Engineer: The surface covered on the target, 3-isopropylmalate dehydratase from Eubacteriales, combines a loop, an arginine-bearing helix and an aromatic patch. The binder is an 83-residue minibinder.

Target: MSYIKCARIAGVLGNNVNTDVIYPARYLVLFAPDEVKRHLFEDIDPCLAPKLAGGGILAGENFGCGSAREQGLTALKYAGTELIVCKSFSRAFYRNGINNAVPLFIADCPEPLEELGGAGDTLEADFETGVLTNRTTGRTFSCSPTPAFITEVLKAGGIYPYYNLHKKELT

Starting binder: MSARSAETDDPRLQFLRLMVDSVFFENVTEATVEETDELVDELKDKSVEEQKEAIIEFIEANAERGNITPERAQVLLDMARDF

A model of the two together, with the target as the first chain:
């Protein structure tokens, strides 16, 4: 069973996009879904957040460096972010993203970021095969497959929904 | 530097790692990632029962220290006991 995400790229970001760039620390007092999602990327481009409903982000190395606060991940989820494609993620951000079922795709292919696509392009990521397709240019890129357990957690909607689906089968 | 799938990733170890990481959900840092990685590394060659005992002790210790709420701790303990 494939786990495939397809999204129009709202923005292309560089390397070392830290968690304060993703979600400014001044809004850490907010918890309501409709409020937290509005502040995504506010300091670099306030027009990005509205485009993330069904959309995506393309970025370079070490996305989400710094402290991976839950609000940043839940804001991405509540915004309806369909796909985030990066050359790499910080370990803390990646683990928290999976726990919150944010679809984080690692584009560890040899091609540099600028060859993967641009804003307005539609990217399709097959997590189980590792194939990334730019549907706008027709190019494909071979990346590492996402481990099956991770895709099962993503399909379930995060670690707690995954547990609820399987707990009766494990007892 | 970067998160990536390990070529030898065992689904049980990945689930174990996610449970352990969940203890620090509200503020994950490089230090907490290192701590959880070291714990999983120590446990990867242990029996299932040894892994369960260690994870339960880890969750309980962090709940006593106030690092997780009692409600979240109970969810994690239920997961660990069913592991």
């Amino acid at each position: 069973m494939s786990y495939i995400k397809c999204a129009r790229i709202a923005g292309v970001l560089g390397n070392n996009v830290n968690t304060d760039v993703i979600y400014p620390a001044r809004y850490l007092v907010l918890f309501a879904p409709d409020e937290v999602k509005r502040h995504l990327f506010e300091d670099i481009d306030p027009c990005l957040a509205p485009k993330l409903a069904g959309g995506g982000i393309l970025a370079g190395e070490n996305f989400g460096c710094g402290s991976a606060r839950e609000q940043g991940l839940t804001a991405l989820k509540y915004a309806g972010t369909e796909l985030i494609v990066c050359k790499s993620f910080s370990r803390a951000f990646y683990r928290n993203g999976i726990n919150n079922a944010v679809p984080l795709f690692i584009a560890d292919c040899p091609e540099p970021l600028e060859e993967l696509g641009g804003a307005g392009d539609t990217l399709e990521a097959d997590f189980e095969t590792g194939v990334l397709t730019n549907r706008t240019t027709g190019r494909t890129f071979s990346c590492s497959p996402t481990p099956a357990f991770i895709t099962e957690v993503l399909k379930a909607g995060g670690i707690y929904p995954y547990y609820n689906l399987h707990k009766k089968e494990l007892t | 530097m970067s998160a990536r799938s390990a070529e030898t990733d065992d689904p049980r170890l990945q689930f174990l790692r996610l449970m352990v990481d969940s203890v620090f959900f509200e503020n994950v840092t490089e230090a907490t990632v290192e701590e959880t990685d070291e714990l999983v590394d120590e446990l990867k060659d242990k029996s299932v029962e040894e892994q369960k005992e260690a994870i339960i002790e880890f969750i309980e210790a962090n709940a006593e220290r106030g690092n997780i709420t009692p409600e979240r701790a109970q969810v994690l303990l239920d997961m660990a006991r069913d592991f």

How do they meet?

Analyst: The binder's loop lies against target A68 and E70, helices 2 and 3 face target R91 and R95, and helices 2 and 5 cover target F149, I159, Y160 and Y163. All structures and outcomes here are computed, not measured. Each mutant is compared with the reference, the best design so far.

Engineer: What does A3K do in helix 1?

Analyst: Predicted affinity is about the same, so the reference stays. Alanine rests on target Y94, while lysine finds no steady partner, suggesting that contact matters little.

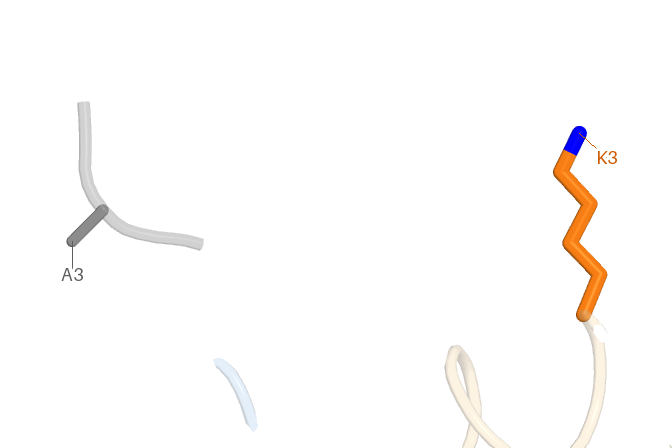
A3K, with the old binder overlaid on the new pose and no target residue near enough to draw; close-ups show old side chains gray, new ones orange and target residues blue. Each close-up shows one of several predicted models, with close polar atoms joined by dashes; the text goes by what most predictions agree on, which may be fewer bonds.

Engineer: And R17L/D37L, in helices 2 and 3?

Analyst: Predicted affinity falls, and the binder's placement becomes uncertain. Binder R17 sits near the like-charged target R95, while binder D37 forms salt bridges with target R91 and R95. Losing those bridges may outweigh any relief from repulsion, though neither mutation is isolated.

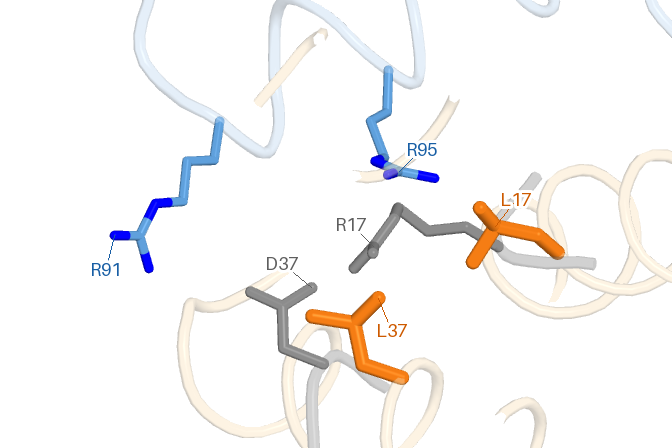
R17L/D37L with target R91 and R95.

Engineer: How does M79K fare in helix 5?

Analyst: It is a poorer predicted binder, with no reliable pose. Methionine lies against target I159, Y160 and Y163, a largely nonpolar patch that probably accommodates a charge badly.

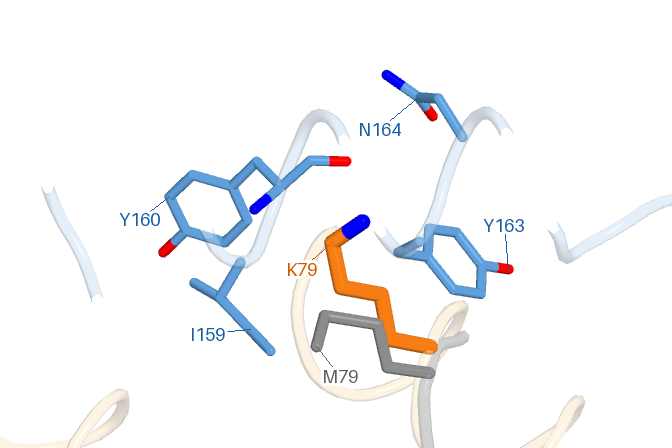
M79K, overlaid on the earlier pose, with target I159, Y160 and Y163.

Engineer: What about S22D in helix 2?

Analyst: Predicted affinity holds level, and the reference stays. Serine only grazes the target, whereas aspartate hydrogen-bonds to target Y160. Binder R72 loses its salt bridge with target E70, however, perhaps cancelling the gain.

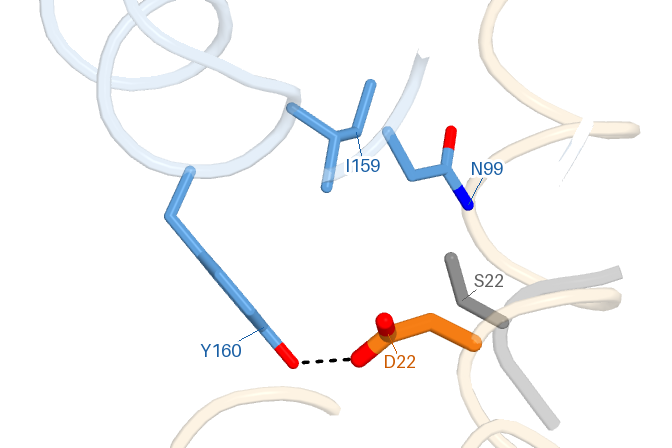
S22D with target N99, I159 and Y160.

Engineer: And L18N/R72F, in helices 2 and 5?

Analyst: The model finds it less likely to bind and cannot place it confidently. The pair removes a leucine from target F149 and I159, along with the salt bridge to target E70. Either loss could be responsible.

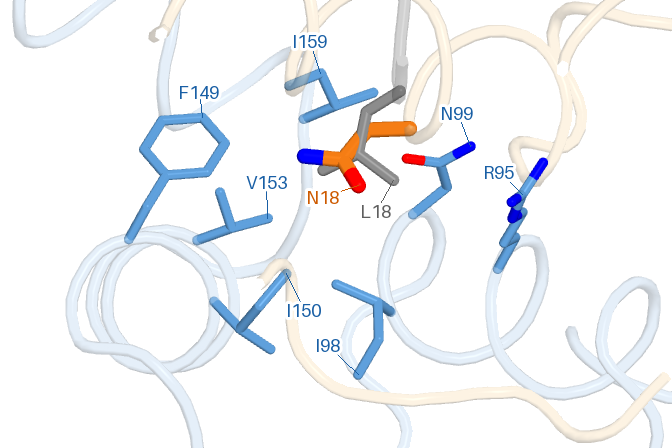
L18N, overlaid on the earlier pose, with target residues including F149 and I159.

Engineer: What does F15Y do in helix 2?

Analyst: Predicted affinity rises, making this the reference. Tyrosine keeps phenylalanine's contacts with target F149, I159 and Y162. Its hydroxyl has no evident partner, so the benefit may be indirect: binder E26 gains a backbone hydrogen bond with target E70, and binder D78 one with target Y163.

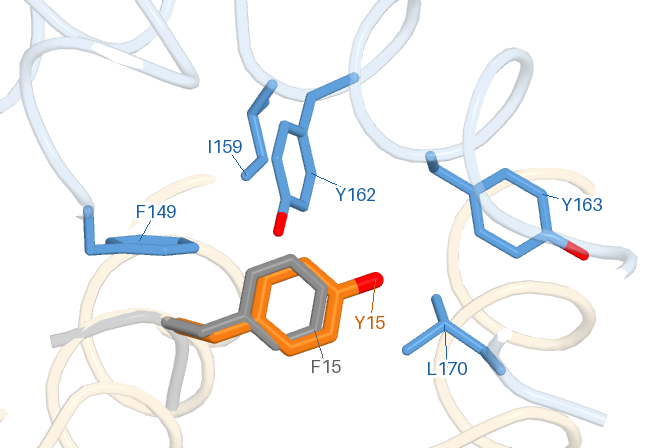
F15Y with target F149, I159, Y162 and Y163.

Engineer: How about S22V?

Analyst: Predicted affinity is far lower, and the pose is doubtful. Serine sits at the edge of target N99, I159 and Y160. Since aspartate is tolerated, the trouble may be valine's branching or lack of polarity.

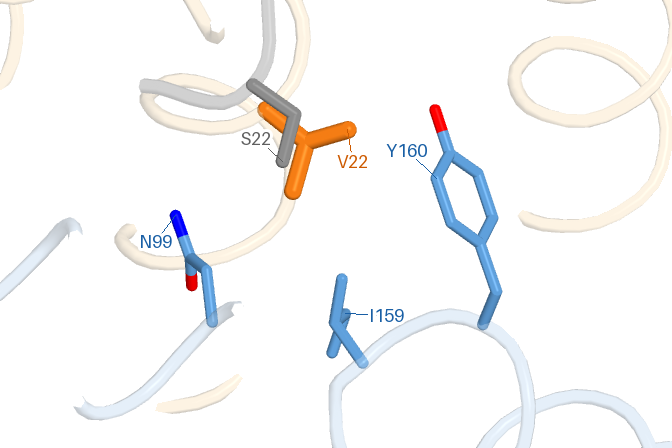
S22V with target N99, I159 and Y160.

Engineer: What does A3K do on this reference?

Analyst: It leaves predicted affinity essentially unchanged and is not kept. Alanine now just brushes target R91 and Y94, and lysine again makes no lasting contact.

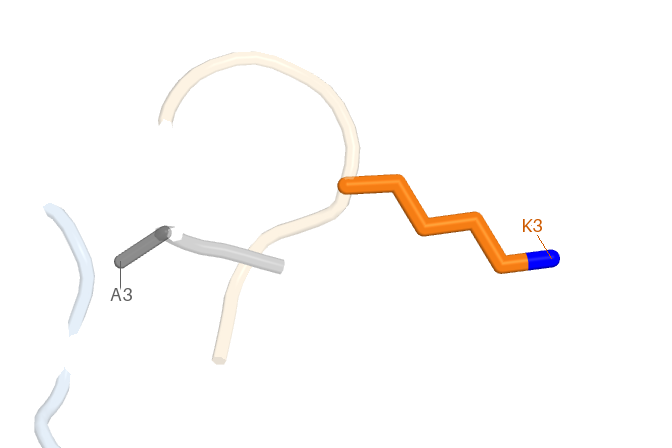
A3K, with the old binder overlaid on the new pose and no target residue near enough to draw.

Engineer: And E26L, in the binder's loop?

Analyst: It is expected to reduce affinity. Leucine touches target E70 but loses glutamate's backbone hydrogen bond to it, and binder N27 and T29 let go of target S67. The loop probably shifts.

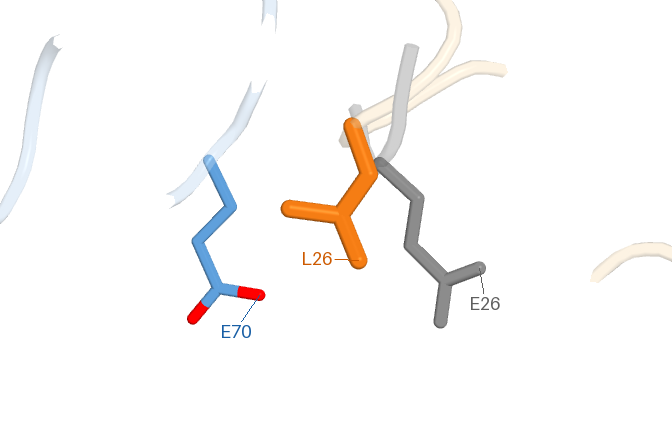
E26L with target E70.

Engineer: What about V28M, in the same loop?

Analyst: Predicted affinity rises sharply, and this becomes the reference. Methionine keeps valine's backbone hydrogen bond with target A68 and its packing against A92 and N96, and also reaches R95. Binder F25 gains contact with target N100, and binder N27 with target R69. The longer, flexible side chain seems to seat the whole loop better.

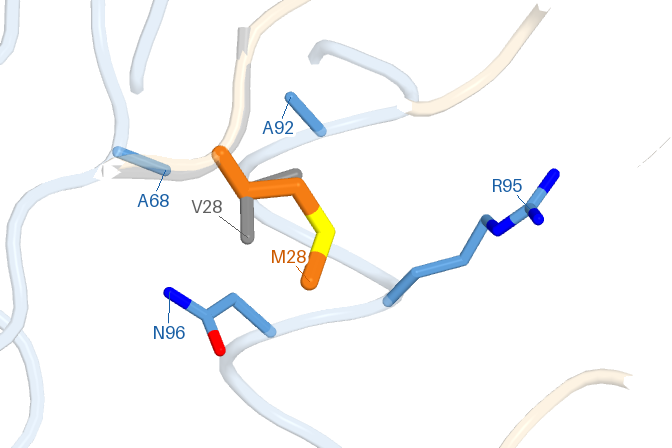
V28M with target A68, A92, R95 and N96.

Engineer: How does E26D compare?

Analyst: Predicted affinity is lower. Both acids hold the backbone hydrogen bond with target E70 and sit near its negative charge, so the contacts don't explain the drop.

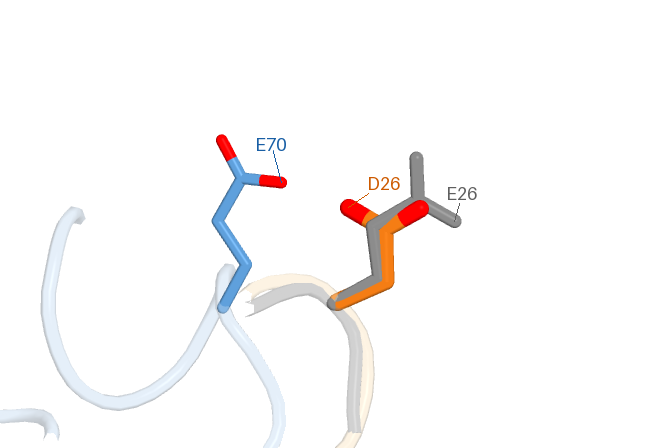
E26D with target E70.

Engineer: And Q14M/V33Q, in helices 2 and 3?

Analyst: This mutant is a much poorer predicted binder. Methionine adds target I150 to the existing F149 contact, but glutamine keeps only target A92, losing valine's packing against R91 and R95. Binder M28 also leaves target R95. That points toward V33Q without isolating it.

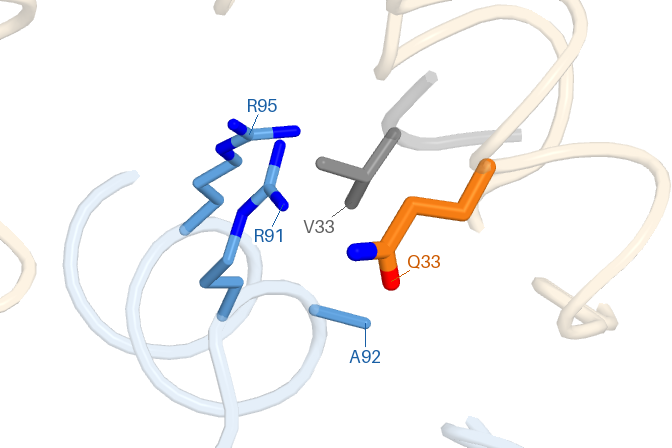
V33Q with target R91, A92 and R95.

Engineer: What does M28L do?

Analyst: Predicted affinity falls steeply. Of methionine's partners, leucine retains only target N96, and the backbone hydrogen bonds to target A68, E70 and N96 disappear from the loop. Side-chain shape evidently matters beyond being nonpolar.

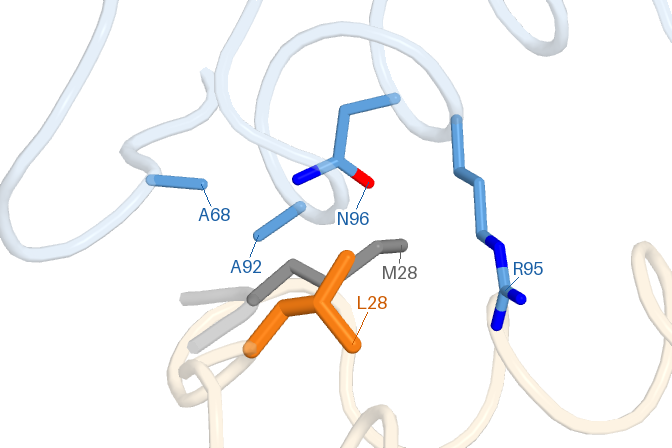
M28L with target A68, A92, R95 and N96.

Engineer: How about Q14L/L18D, both in helix 2?

Analyst: It is far less likely to bind, by the model, and has no dependable pose. Binder Q14 touches target F149, and binder L18 nestles among target N99, F149, V153 and I159. Burying an acid there is probably costly, though the two mutations can't be separated.

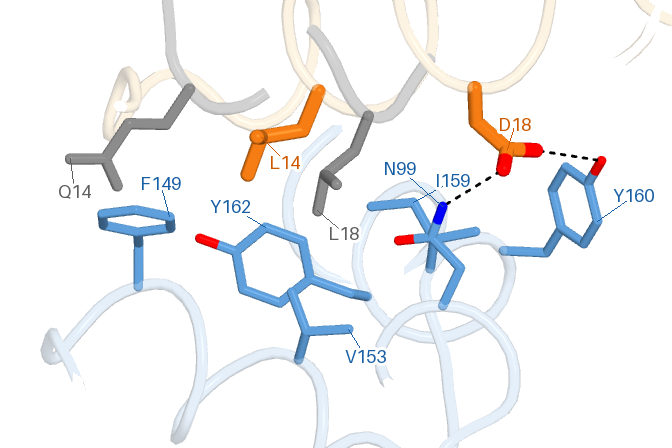
Q14L/L18D with target residues including N99, F149, V153 and I159.

Engineer: And M28I?

Analyst: Predicted affinity is much lower. Isoleucine touches target A92 and N96 but misses R95, and the same loop hydrogen bonds vanish as with leucine. Valine, leucine and isoleucine all branch and all miss that arginine, which suggests methionine's slender reach is what counts.

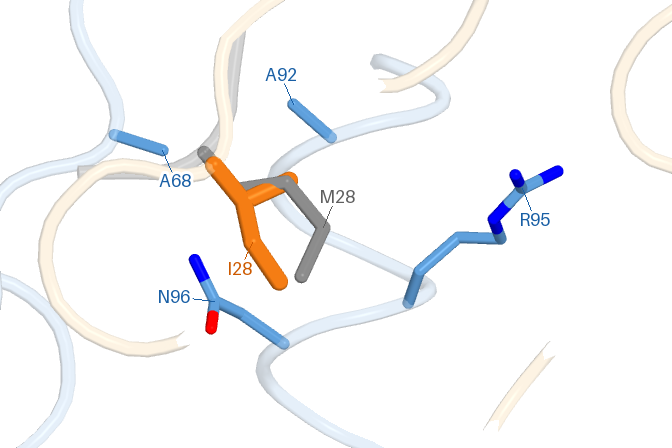
M28I with target A68, A92, R95 and N96.

Engineer: What about E34D in helix 3?

Analyst: Predicted affinity hardly moves, so the reference stays. Glutamate only skims target R91, while aspartate forms a salt bridge with it. Binder D37 already pairs with that arginine, so another acid may add little.

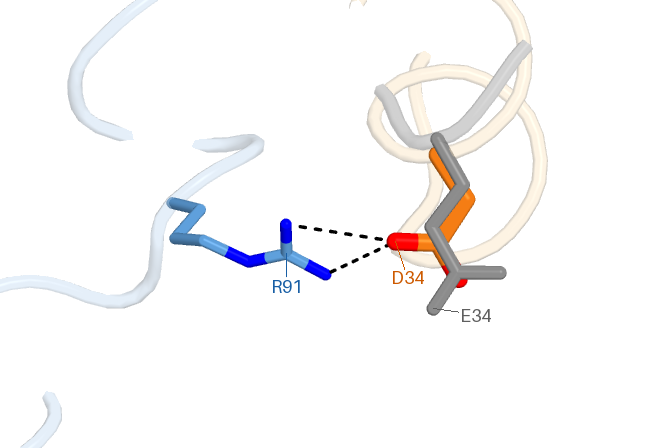
E34D with target R91.

Engineer: How does N27T fare in the loop?

Analyst: It is a poorer predicted binder. Threonine keeps the contact with target R69 but loses asparagine's hydrogen bond to target S67, perhaps because it is too short.

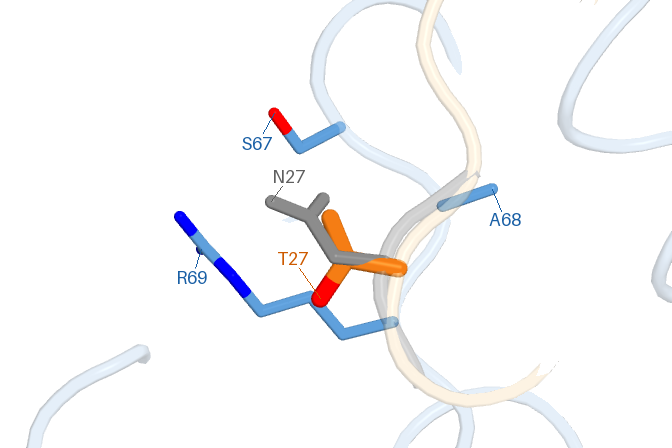
N27T with target S67, A68 and R69.

Engineer: And D9L/M79V, in an earlier loop and helix 5?

Analyst: The pair is expected to enhance affinity and becomes the reference. Position 9 has no steady target contact either way, and valine touches target Y163 as methionine does. Binder Y15, L18 and M19 gain contacts with Y163, while Y15 leaves target I159 and L18 loses a hydrogen bond to target N99. The smaller valine may let Y163 settle against helix 2, but neither mutation can be credited alone.

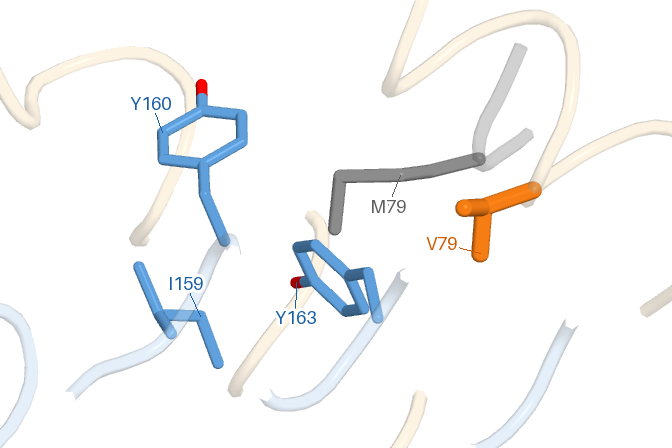
M79V with target I159, Y160 and Y163.

Engineer: Which design comes out best overall?

Analyst: D9L/F15Y/V28M/M79V, with far higher predicted affinity than the start and a confidently modelled interface.

Final binder: MSARSAETLDPRLQYLRLMVDSVFFENMTEATVEETDELVDELKDKSVEEQKEAIIEFIEANAERGNITPERAQVLLDVARDF

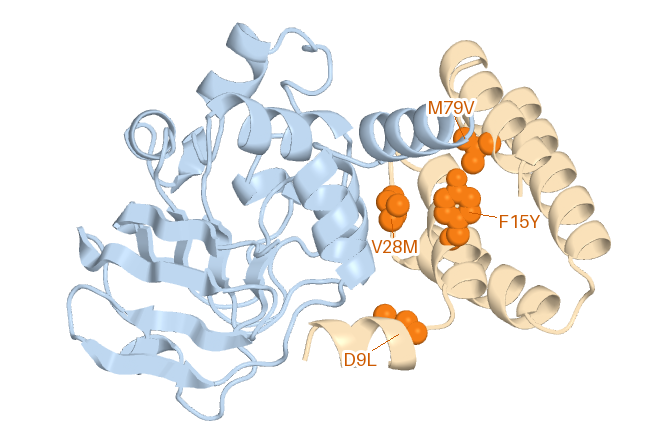
The final complex, with the target pale blue, the binder pale orange and side chains that differ from the start as orange spheres.

Engineer: What does this target want from a binder?

Analyst: The predictions favor a loop whose backbone hydrogen-bonds to target A68, E70 and N96. Within it, they prefer methionine at binder position 28, reaching target R95, with glutamate at 26 and asparagine at 27, while binder F25 packs broadly alongside.

Against target R91 and R95, the best design keeps acids at binder 21, 30 and 37 and a compact valine at 33. Over the aromatic patch, the predictions favor tyrosine at 15 and nonpolar residues at 18 and 79, although the evidence for leucine 18 and valine 79 comes from paired mutations. Position 22 accepts serine or aspartate.

They argue against branched side chains at 28, valine at 22, lysine at 79 and, more tentatively, polar residues at 18 or 33 and loss of the acid at 37. Lysine at 3 or aspartate at 34 brings no predicted gain.